A glutamate sits on a helix of the target, a bacterial hemerythrin domain-containing protein, setting its negative charge among nonpolar side chains and nearby arginines. A helical minibinder of 71 residues lies across this site. All structures and outcomes here are computed, so the effects on binding are presumably reasonable guesses rather than measurements.

Target sequence: MGTAQDVVSFLKQQHQEVKALLATVASSNGKARADAFYELRRLLAVHETAEEEIVHPVARRELPDGEAVVEARLREENEAKKALAELEKLEVDSSEFTSKFETLAKDVLAHAEAEEREEFARLGPKIEPARLERMRKAVEVAEAIAPTRPHAGVESRVANLFAGPFASMVDRIRDTVSGKS

Starting binder: MSIAERVLALAEKYRDNPRADAMLSALAEYLYDGVDQRAERLAREIVRTANLEPGERELIEEAIRRLRARR

Here is the predicted structure of the unmutated complex.
């Protein structure tokens, strides 16, 4: 029995994690809200970076309307990055944070839905299963080395591939796949 | 074969080394799509750490040169 071994299933699962984090931020305050927002920001940063580096280029090439589909998603992702940067500057319990977060949450959910409908659902059938699996591996590498803040250095994170969490993540991927595919 | 196809073939050879497999697979995808300067950093780490045969190292060095040329 295969668990979700391809890149589409992997990214859709992350969309569910994002949705849960959005709800937690919306329904909490104080430290709980700050912690959930930090995790949401981290996840969105690595998730969108990996999509931009691994998945969107493939979709642009392989889908008949790929240029238009991908450009819409990239525009949405860039706006989300700007919105997250603004929210980082605000106190999480402020009314301004709450208002801007509601807008971000609506936009992120709409983006995830459009991405799954317009890109992922159409891309999966066009790509060989073995390549979808390789793309999942590539996405996990991209996420492991992605900046989680606008100014994080890429070289320092790549050097950490062999000293820490990335190595464990890659090993966990191999363990998950070995019994199921 | 393109350099991306050759890197992908190398990932298949190293499929029993999860770290090398993942890094080479990611490099192949970056090369196919031509998108990211971080690919150069990844390629340098592959050369430093993956214990490649000399010809395999030369392949990754060529990828590095092409990635630098796109900057």
């Amino acid at each position: 029995m295969g668990t979700a071994q391809d890149v589409v299933s992997f990214l859709k699962q992350q969309h569910q994690e994002v949705k849960a984090l959005l709800a937690t931020v919306a329904s909490s305050n104080g430290k709980a809200r700050a912690d959930a927002f930090y995790e949401l920001r981290r996840l969105l940063a690595v998730h969108e970076t990996a999509e931009e580096e691994i998945v969107h280029p493939v979709a642009r090439r392989e889908l008949p309307d790929g240029e238009a589909v991908v450009e819409a998603r990239l525009r949405e992702e860039n706006e989300a990055k700007k919105a997250l940067a603004e929210l980082e500057k605000l106190e999480v319990d402020s009314s301004e944070f709450t208002s801007k977060f509601e807008t971000l949450a609506k936009d992120v959910l709409a983006h995830a839905e459009a991405e799954e409908r317009e890109e992922f659902a159409r891309l999966g059938p066009k790509i060989e299963p073995a390549r979808l699996e390789r793309m999942r591996k590539a996405v996990e590498v991209a996420e492991a080395i992605a900046p989680t803040r606008p100014h994080a250095g890429v070289e320092s994170r790549v050097a950490n591939l062999f000293a820490g969490p990335f190595a464990s993540m890659v090993d966990r991927i191999r363990d998950t796949v070995s019994g199921k595919s | 074969m393109s350099i991306a196809e050759r890197v992908l073939a190398l990932a298949e050879k190293y499929r029993d080394n999860p770290r090398a497999d993942a890094m080479l697979s990611a490099l192949a995808e970056y090369l196919y799509d031509g998108v990211d300067q971080r690919a150069e950093r990844l390629a340098r780490e592959i050369v430093r750490t993956a214990n490649l045969e000399p010809g395999e190292r030369e392949l990754i060095e060529e990828a590095i040169r092409r990635l630098r040329a796109r900057r």

The glutamate is target Glu53, which takes a hydrogen bond from binder Tyr30 and a salt bridge from binder Arg38. The binder's second helix supplies most of the interface: its Asp21, Glu29 and Asp33 pair with target Lys137, Arg131 and Arg61, respectively, while its Ala26 rests on target Ala138 and Val141. Each round makes substitutions in the working design, the best variant so far, and is judged against it.

## Round 1: Position 25

For Ser25Leu, predicted binding goes down sharply. Ser25, on the binder's second helix, only grazes target Arg134 and Ala138, and the leucine variant cannot be placed reliably on the target. There may be too little room for a branched, nonpolar side chain. The starting sequence remains the working design.

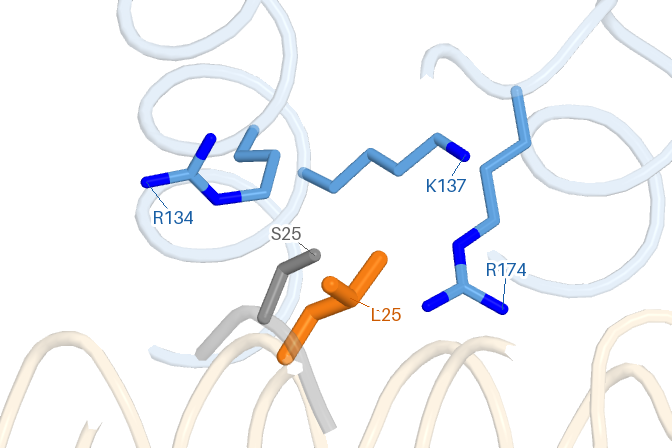
Ser25Leu, with the old side chain in gray, the new one in orange, and target Arg134, Lys137 and Arg174 in blue. Dashes in these pictures mark polar contacts in a single prediction; the discussion ignores those that don't recur across predictions.

## Round 2: Positions 22 and 26

Ala22Val/Ala26Ile is predicted to strongly disfavor complex formation. These binder alanines lie a turn apart, Ala22 skimming target Lys137 and Val141, and Ala26 seated on Ala138 and Val141. The variant has no dependable binding mode. Beta-branched residues add bulk and suit helices less well than alanine, and either effect could matter at either position. Both alanines stay.

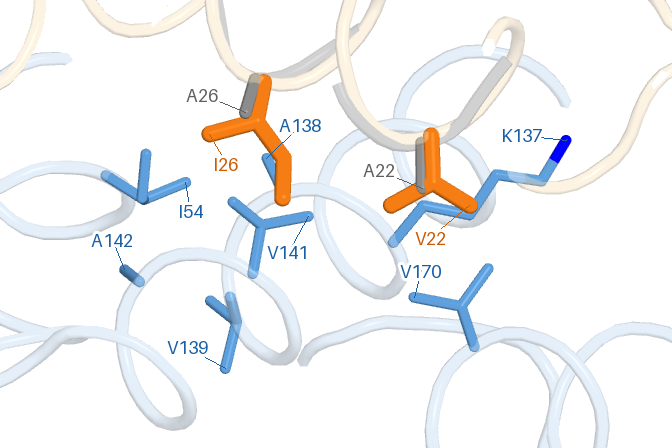
Ala22Val/Ala26Ile overlaid on the earlier pose, near target Lys137, Ala138 and Val141.

## Round 3: Position 38

Arg38Phe may render the binder less potent, by prediction, than the working design. From the binder's third helix, Arg38 pairs with target Glu53 and leans on Ile145. Phenylalanine could in principle cover the isoleucine but cannot answer the charge, which may be why no convincing complex emerges. Arginine is retained.

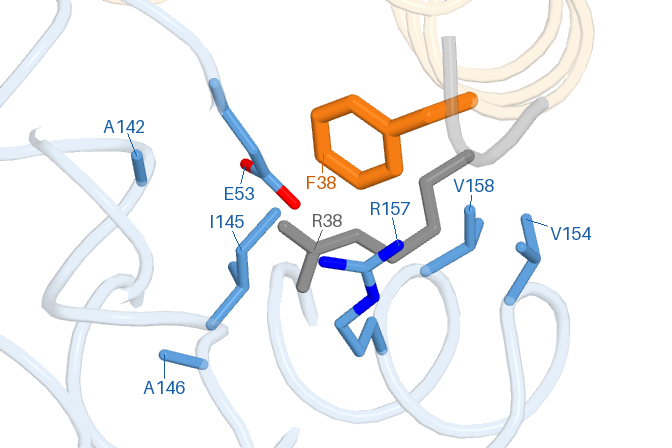
Arg38Phe with target Glu53, Ile145 and Val154.

## Round 4: Position 33

With Asp33Asn, predicted binding goes up substantially. Binder Asp33 lies against target Pro57 and forms a salt bridge with Arg61. Asparagine keeps the proline contact, hydrogen-bonds to Arg61, and adds hydrogen bonds to the backbone of target Glu53 and Ile54. Binder Arg38 also settles against Glu53.

The two side chains are nearly the same size, but the amide can donate hydrogen bonds to backbone carbonyls, which a carboxylate cannot. That probably outweighs the lost charge pair. Asn33 enters the working design.

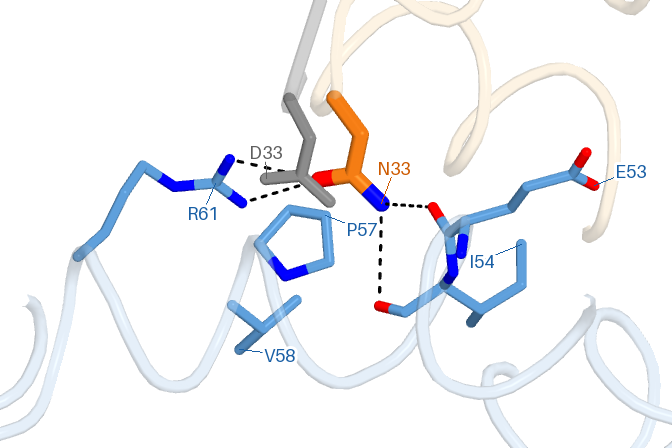
Asp33Asn with target Glu53, Ile54, Pro57 and Arg61.

## Round 5: Position 29

Glu29Trp likely disfavors complex formation, and by a wide computed margin. Binder Glu29 lies across target Ile54 and Ala138 and pairs with Arg131. With tryptophan, the binder's placement becomes uncertain, so there are no new contacts to interpret. The fused rings may simply be too large for the space. Glu29 stays.

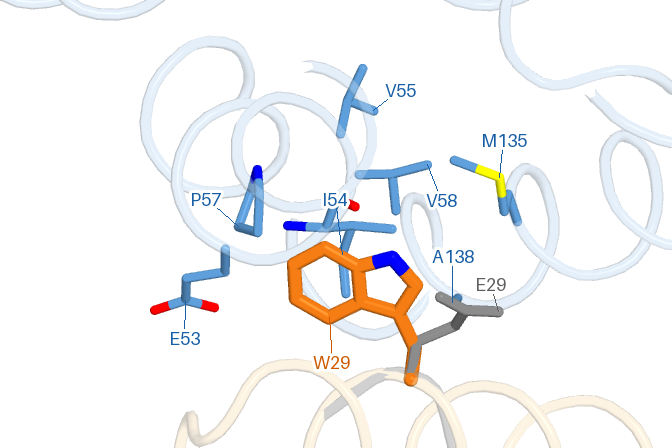
Glu29Trp overlaid on the earlier pose, among target Ile54, Val58, Met135 and Ala138.

## Round 6: Positions 20 and 32

Ala20Leu/Tyr32Glu is expected to make the binder more potent than the working design. Binder position 20 has no consistent target contact before or after. At position 32, tyrosine's backbone hydrogen bond to target Arg61 gives way to a glancing contact. Elsewhere, binder Tyr30 gains contact with target Ala142, while binder Arg38 loses a hydrogen bond to the backbone of Ile145.

These contacts do not explain the gain, though a negative charge near Arg61 might help. Both substitutions are carried forward.

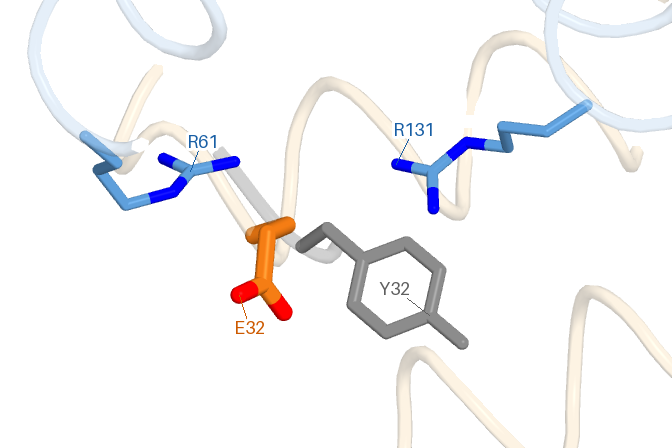
Tyr32Glu with target Arg61 and Arg131.

## Round 7: Positions 33 and 45

For Asn33Leu/Glu45Trp, computed binding falls steeply. Binder Leu33 meets target Ile54 and Val58 but cannot make asparagine's hydrogen bonds. Binder Trp45 keeps glutamate's contact with target Val158 and loses Phe162, while Tyr30 loses its packing against target Glu53 and Ile145. Round 4 makes the missing amide a plausible cause, although the tryptophan may contribute. Neither is kept.

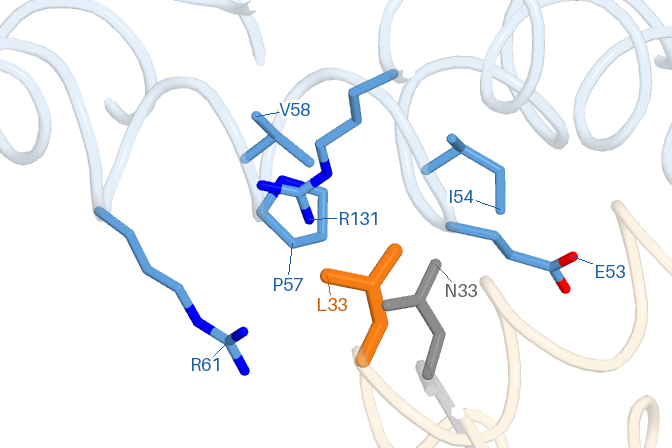
Asn33Leu with target Glu53, Ile54, Val58 and Arg61.

## Round 8: Positions 18 and 26

Pro18Asp/Ala26Trp is modelled as strongly disfavoring complex formation. Binder Asp18 brushes target Val177 and Ser178, where proline has no steady partner. Trp26 reaches beyond alanine's footprint to target Ile54, Ala142, Ile145 and Leu161, but the binder shifts and its Tyr30 comes away from Ile54 and Ala142. The large ring seems to gain its contacts at the expense of the surrounding fit. The pair is dropped.

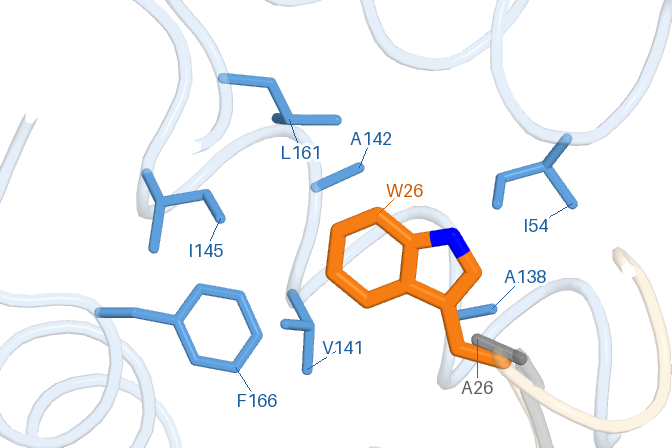
Ala26Trp, with the old binder overlaid on the new pose, near target Ile54, Ala138, Val141 and Leu161.

## Round 9: Positions 21 and 42

Asp21Leu/Leu42Ser is predicted to leave the binder far less potent. Binder Leu21 still lies against target Lys137 but gives up the salt bridge. Binder Leu42 lightly touches target Val141, Val158 and Leu161, whereas serine reaches only Leu161. The hydrogen bond from Tyr30 to target Glu53 also disappears. The lost charge pair, poorer support between the binder's helices, or both could be responsible. The working design stands.

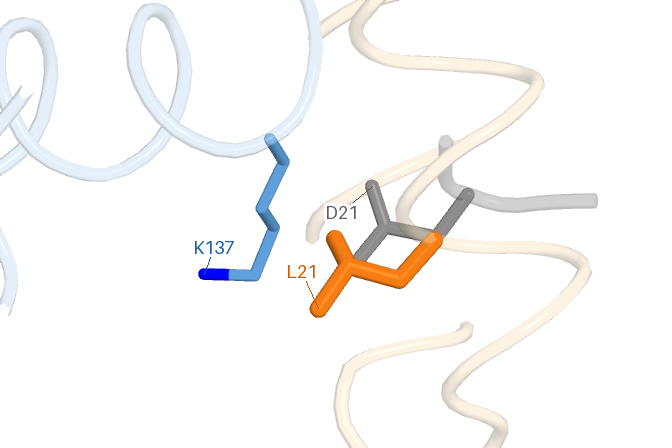
Asp21Leu beside target Lys137.

## Round 10: Positions 19 and 26

With Arg19Phe/Ala26Phe, modelled binding drops a long way. Binder Arg19 lies along target Phe162 and hydrogen-bonds to its backbone, while Ala26 fits against Ala138 and Val141. The variant yields no trustworthy arrangement and is set aside. Crowding at position 26 would agree with rounds 2 and 8, but cannot be separated from the loss of arginine.

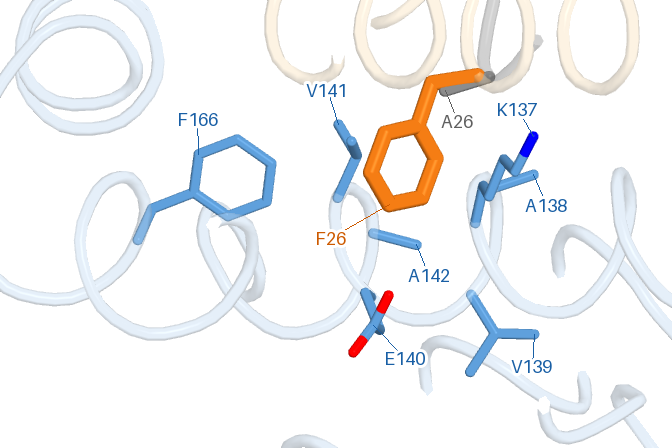
Ala26Phe overlaid on the earlier pose, near target Ala138, Val141 and Ala142.

## Round 11: Positions 21 and 45

Asp21Ser/Glu45Tyr likely disfavors complex formation, with a large predicted loss. Binder Ser21 keeps only a faint contact with target Lys137 and no salt bridge. Tyr45 leaves glutamate's place on target Val158 and Phe162 and merely skims Ala159, and binder Met23 also loses Phe162. Both substituted positions lose contact, so either could account for the result. Neither change is kept.

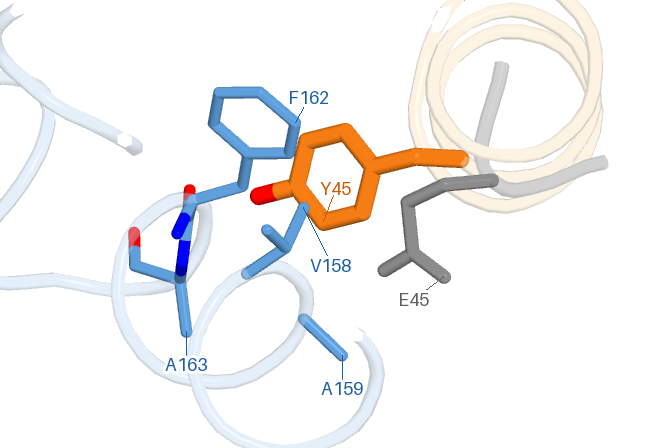
Glu45Tyr with target Val158, Ala159 and Phe162.

## Round 12: Positions 8 and 26

Leu8Asp/Ala26Arg may render the binder much less potent, as modelled. Binder Asp8 forms a salt bridge with target Arg134, which leucine only grazes, and Arg26 extends from alanine's seat to pair with target Glu53. Yet the binder moves: its Tyr30 loses target Ala142 and Ile145, and its Met23 loses Phe162. The new salt bridges apparently do not repay the disturbed packing, and the pair is discarded.

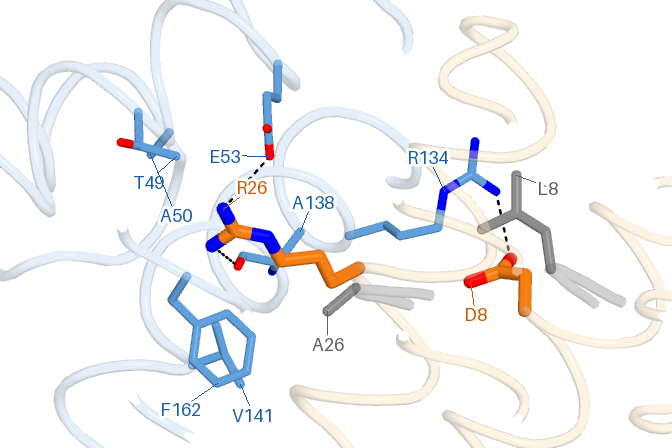
Leu8Asp/Ala26Arg with target Glu53, Arg134, Ala138 and Val141.

## Round 13: Positions 30 and 38

For Tyr30Arg/Arg38His, predicted binding goes down heavily. Binder Tyr30 hydrogen-bonds to target Glu53 and lays its ring against that residue, Ile54, Ala142 and Ile145. Arg30 offers only a salt bridge to Glu53. Binder His38 keeps Ile145 but loses Glu53, and Asn33 loses its bond to the Glu53 backbone. Matching the glutamate's charge seems insufficient without the packing around it. Tyr30 and Arg38 remain.

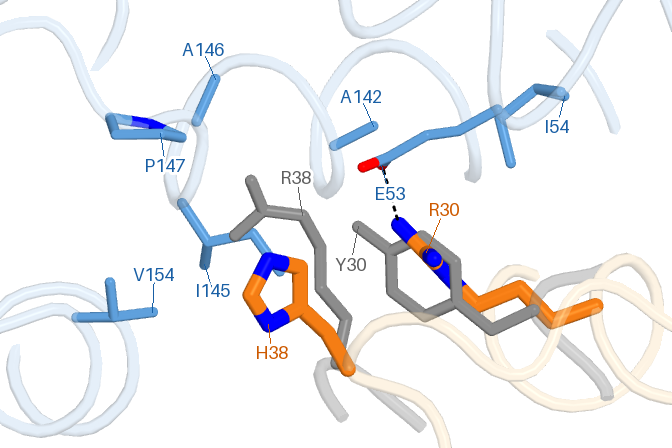
Tyr30Arg/Arg38His with target Glu53, Ile54, Ala142 and Ile145.

## Round 14: Positions 19 and 35

Arg19Phe/Val35Lys is expected to disfavor complex formation. Binder Phe19 trades arginine's packing and backbone hydrogen bond at target Phe162 for contact with Phe166. In the binder's loop, Lys35 rests on target Glu53 as valine does, without gaining a salt bridge, and binder Tyr30 loses Ala142. The cost cannot be assigned to one substitution, and neither is adopted.

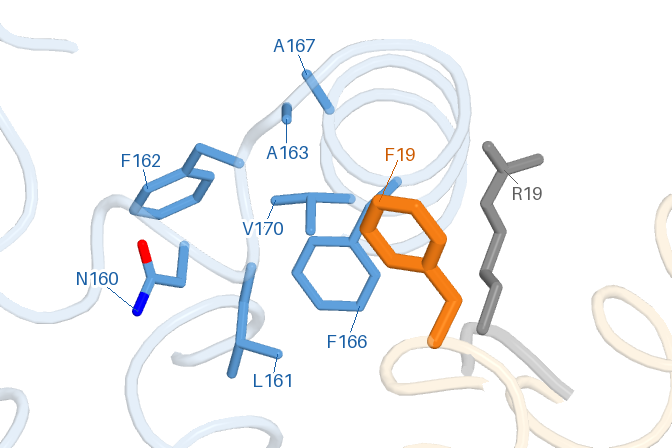
Arg19Phe with target Leu161, Phe162 and Phe166.

## Round 15: Position 19

Arg19Lys is predicted to leave the binder about as potent as the working design. Lysine still lies on target Phe162 but lacks the hydrogen bond to its backbone, and binder Met23 picks up target Phe166. A long, positively charged side chain may therefore be enough here, with that particular bond dispensable. The working design keeps arginine.

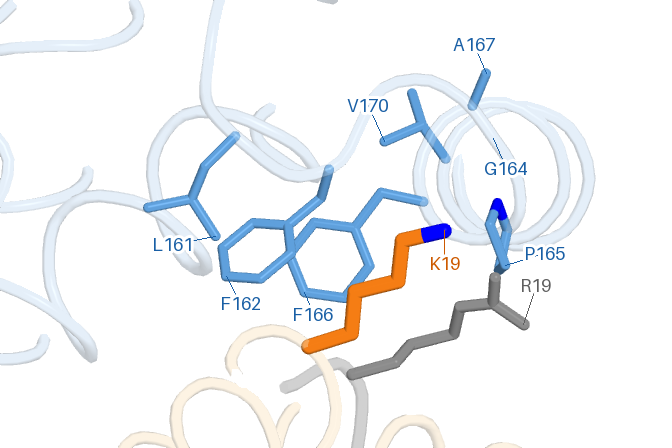
Arg19Lys with target Leu161, Phe162 and Phe166.

## Round 16: Positions 29 and 45

With Glu29Phe/Glu45Asp, computed binding goes up. Binder Phe29 surrenders the salt bridge to target Arg131 but keeps Ile54 and Ala138, and now also lies against Val58, Arg131, Arg134 and Met135. Binder Asp45 stays on target Val158 and exchanges Phe162 for a hydrogen bond to Ser156. Binder Asp21 and Ser25 gain polar contacts with target Arg134, and Glu32 settles on Arg61, although Met23 loses Phe162.

A phenyl ring plausibly fills a largely nonpolar hollow that cannot take the tryptophan of round 5, but Asp45 may share the credit. Both join the working design.

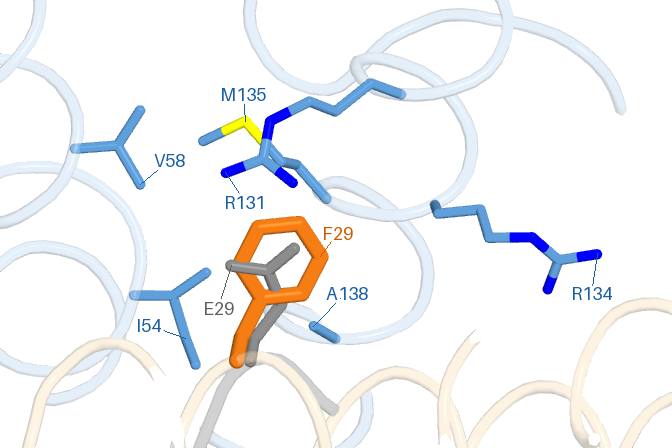
Glu29Phe among target Ile54, Val58, Arg131, Arg134, Met135 and Ala138.

## Round 17: Positions 19 and 22

Arg19Trp/Ala22Phe likely disfavors complex formation, and the predicted penalty is large. Binder Arg19 now hydrogen-bonds to the backbone of target Leu161 and rests on Phe162, while Ala22 just reaches Lys137, Val141 and Phe166. The variant has no reliable docked position, perhaps because large rings a turn apart hold the helix off the surface. Neither is kept.

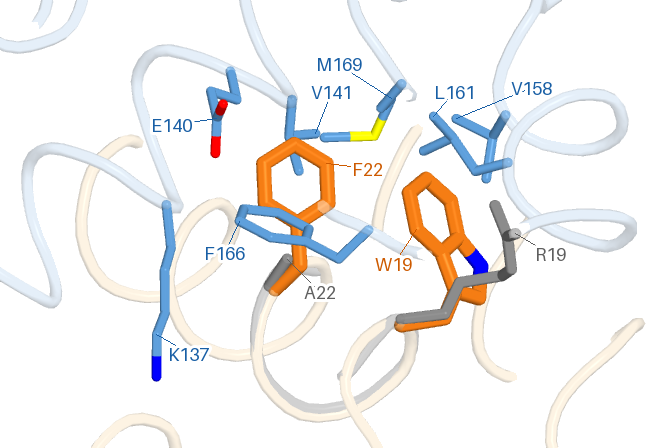
Arg19Trp/Ala22Phe overlaid on the earlier pose, near target Lys137, Val141, Leu161 and Phe166.

## Round 18: Positions 21 and 22

Asp21His/Ala22Met is expected to render the binder far less potent. Binder His21 replaces the salt bridges to target Arg134 and Lys137 with a hydrogen bond to Lys137. Met22 presses on target Lys137, Val141 and Phe162, where alanine's contacts are light. The binder shifts, and although its Tyr30 gains hydrogen bonds to the target backbone, its Glu12 and Ser25 lose their bonds to Arg134 and its Phe29 loses Val58. Lost charge and added bulk are both plausible causes, and the pair is dropped.

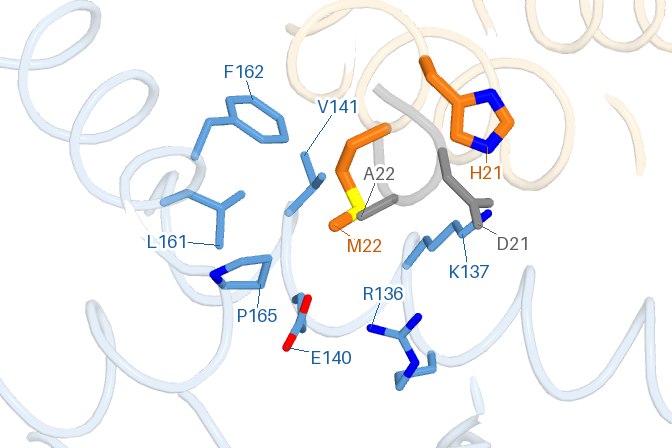
Asp21His/Ala22Met with target Lys137, Val141 and Phe162.

## What the target wants

The best of the series is the round 16 design, which carries Ala20Leu/Glu29Phe/Tyr32Glu/Asp33Asn/Glu45Asp. It is predicted to bind far better than the start, with a confidently modelled interface.

Final binder: MSIAERVLALAEKYRDNPRLDAMLSALAFYLENGVDQRAERLARDIVRTANLEPGERELIEEAIRRLRARR

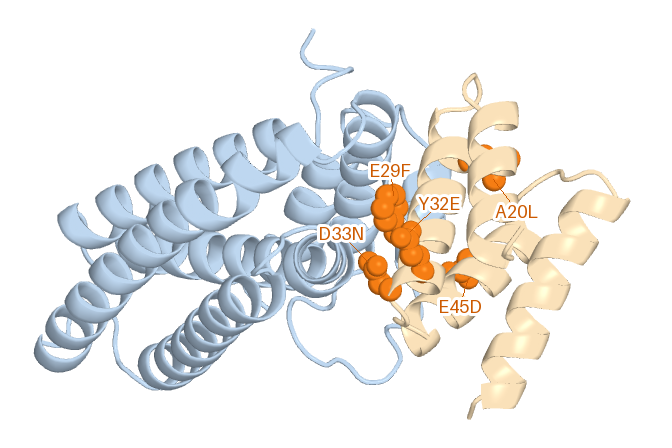
The whole final complex, with the target in pale blue, the binder in pale orange, and side chains that differ from the start as orange spheres.

The predictions favor a binder whose second helix lies close against the target. The clearest preference is for asparagine at binder position 33, where an amide can bond to the backbone of target Glu53 and Ile54 and to Arg61. Binder Tyr30 and Arg38 complete the surroundings of Glu53, each combining a polar interaction with packing.

Other preferences rest mostly on paired substitutions and are less certain. The favored binder has phenylalanine at 29 between target Ile54 and Met135, aspartate at 21 facing Arg134 and Lys137, and glutamate at 32 near Arg61 and Arg131. It places a short acidic side chain at 45 beside target Ser156 and Val158, and arginine or lysine at 19 against Phe162.

The predictions also favor small residues at binder positions 22, 25 and 26. Every variant that enlarges one fares far worse, though only position 25 is tested alone. They argue against tryptophan at 29, aromatic residues at 19, 38 and 45, removing the charge at 21, and new contacts that come at the price of moving the helix from its seat.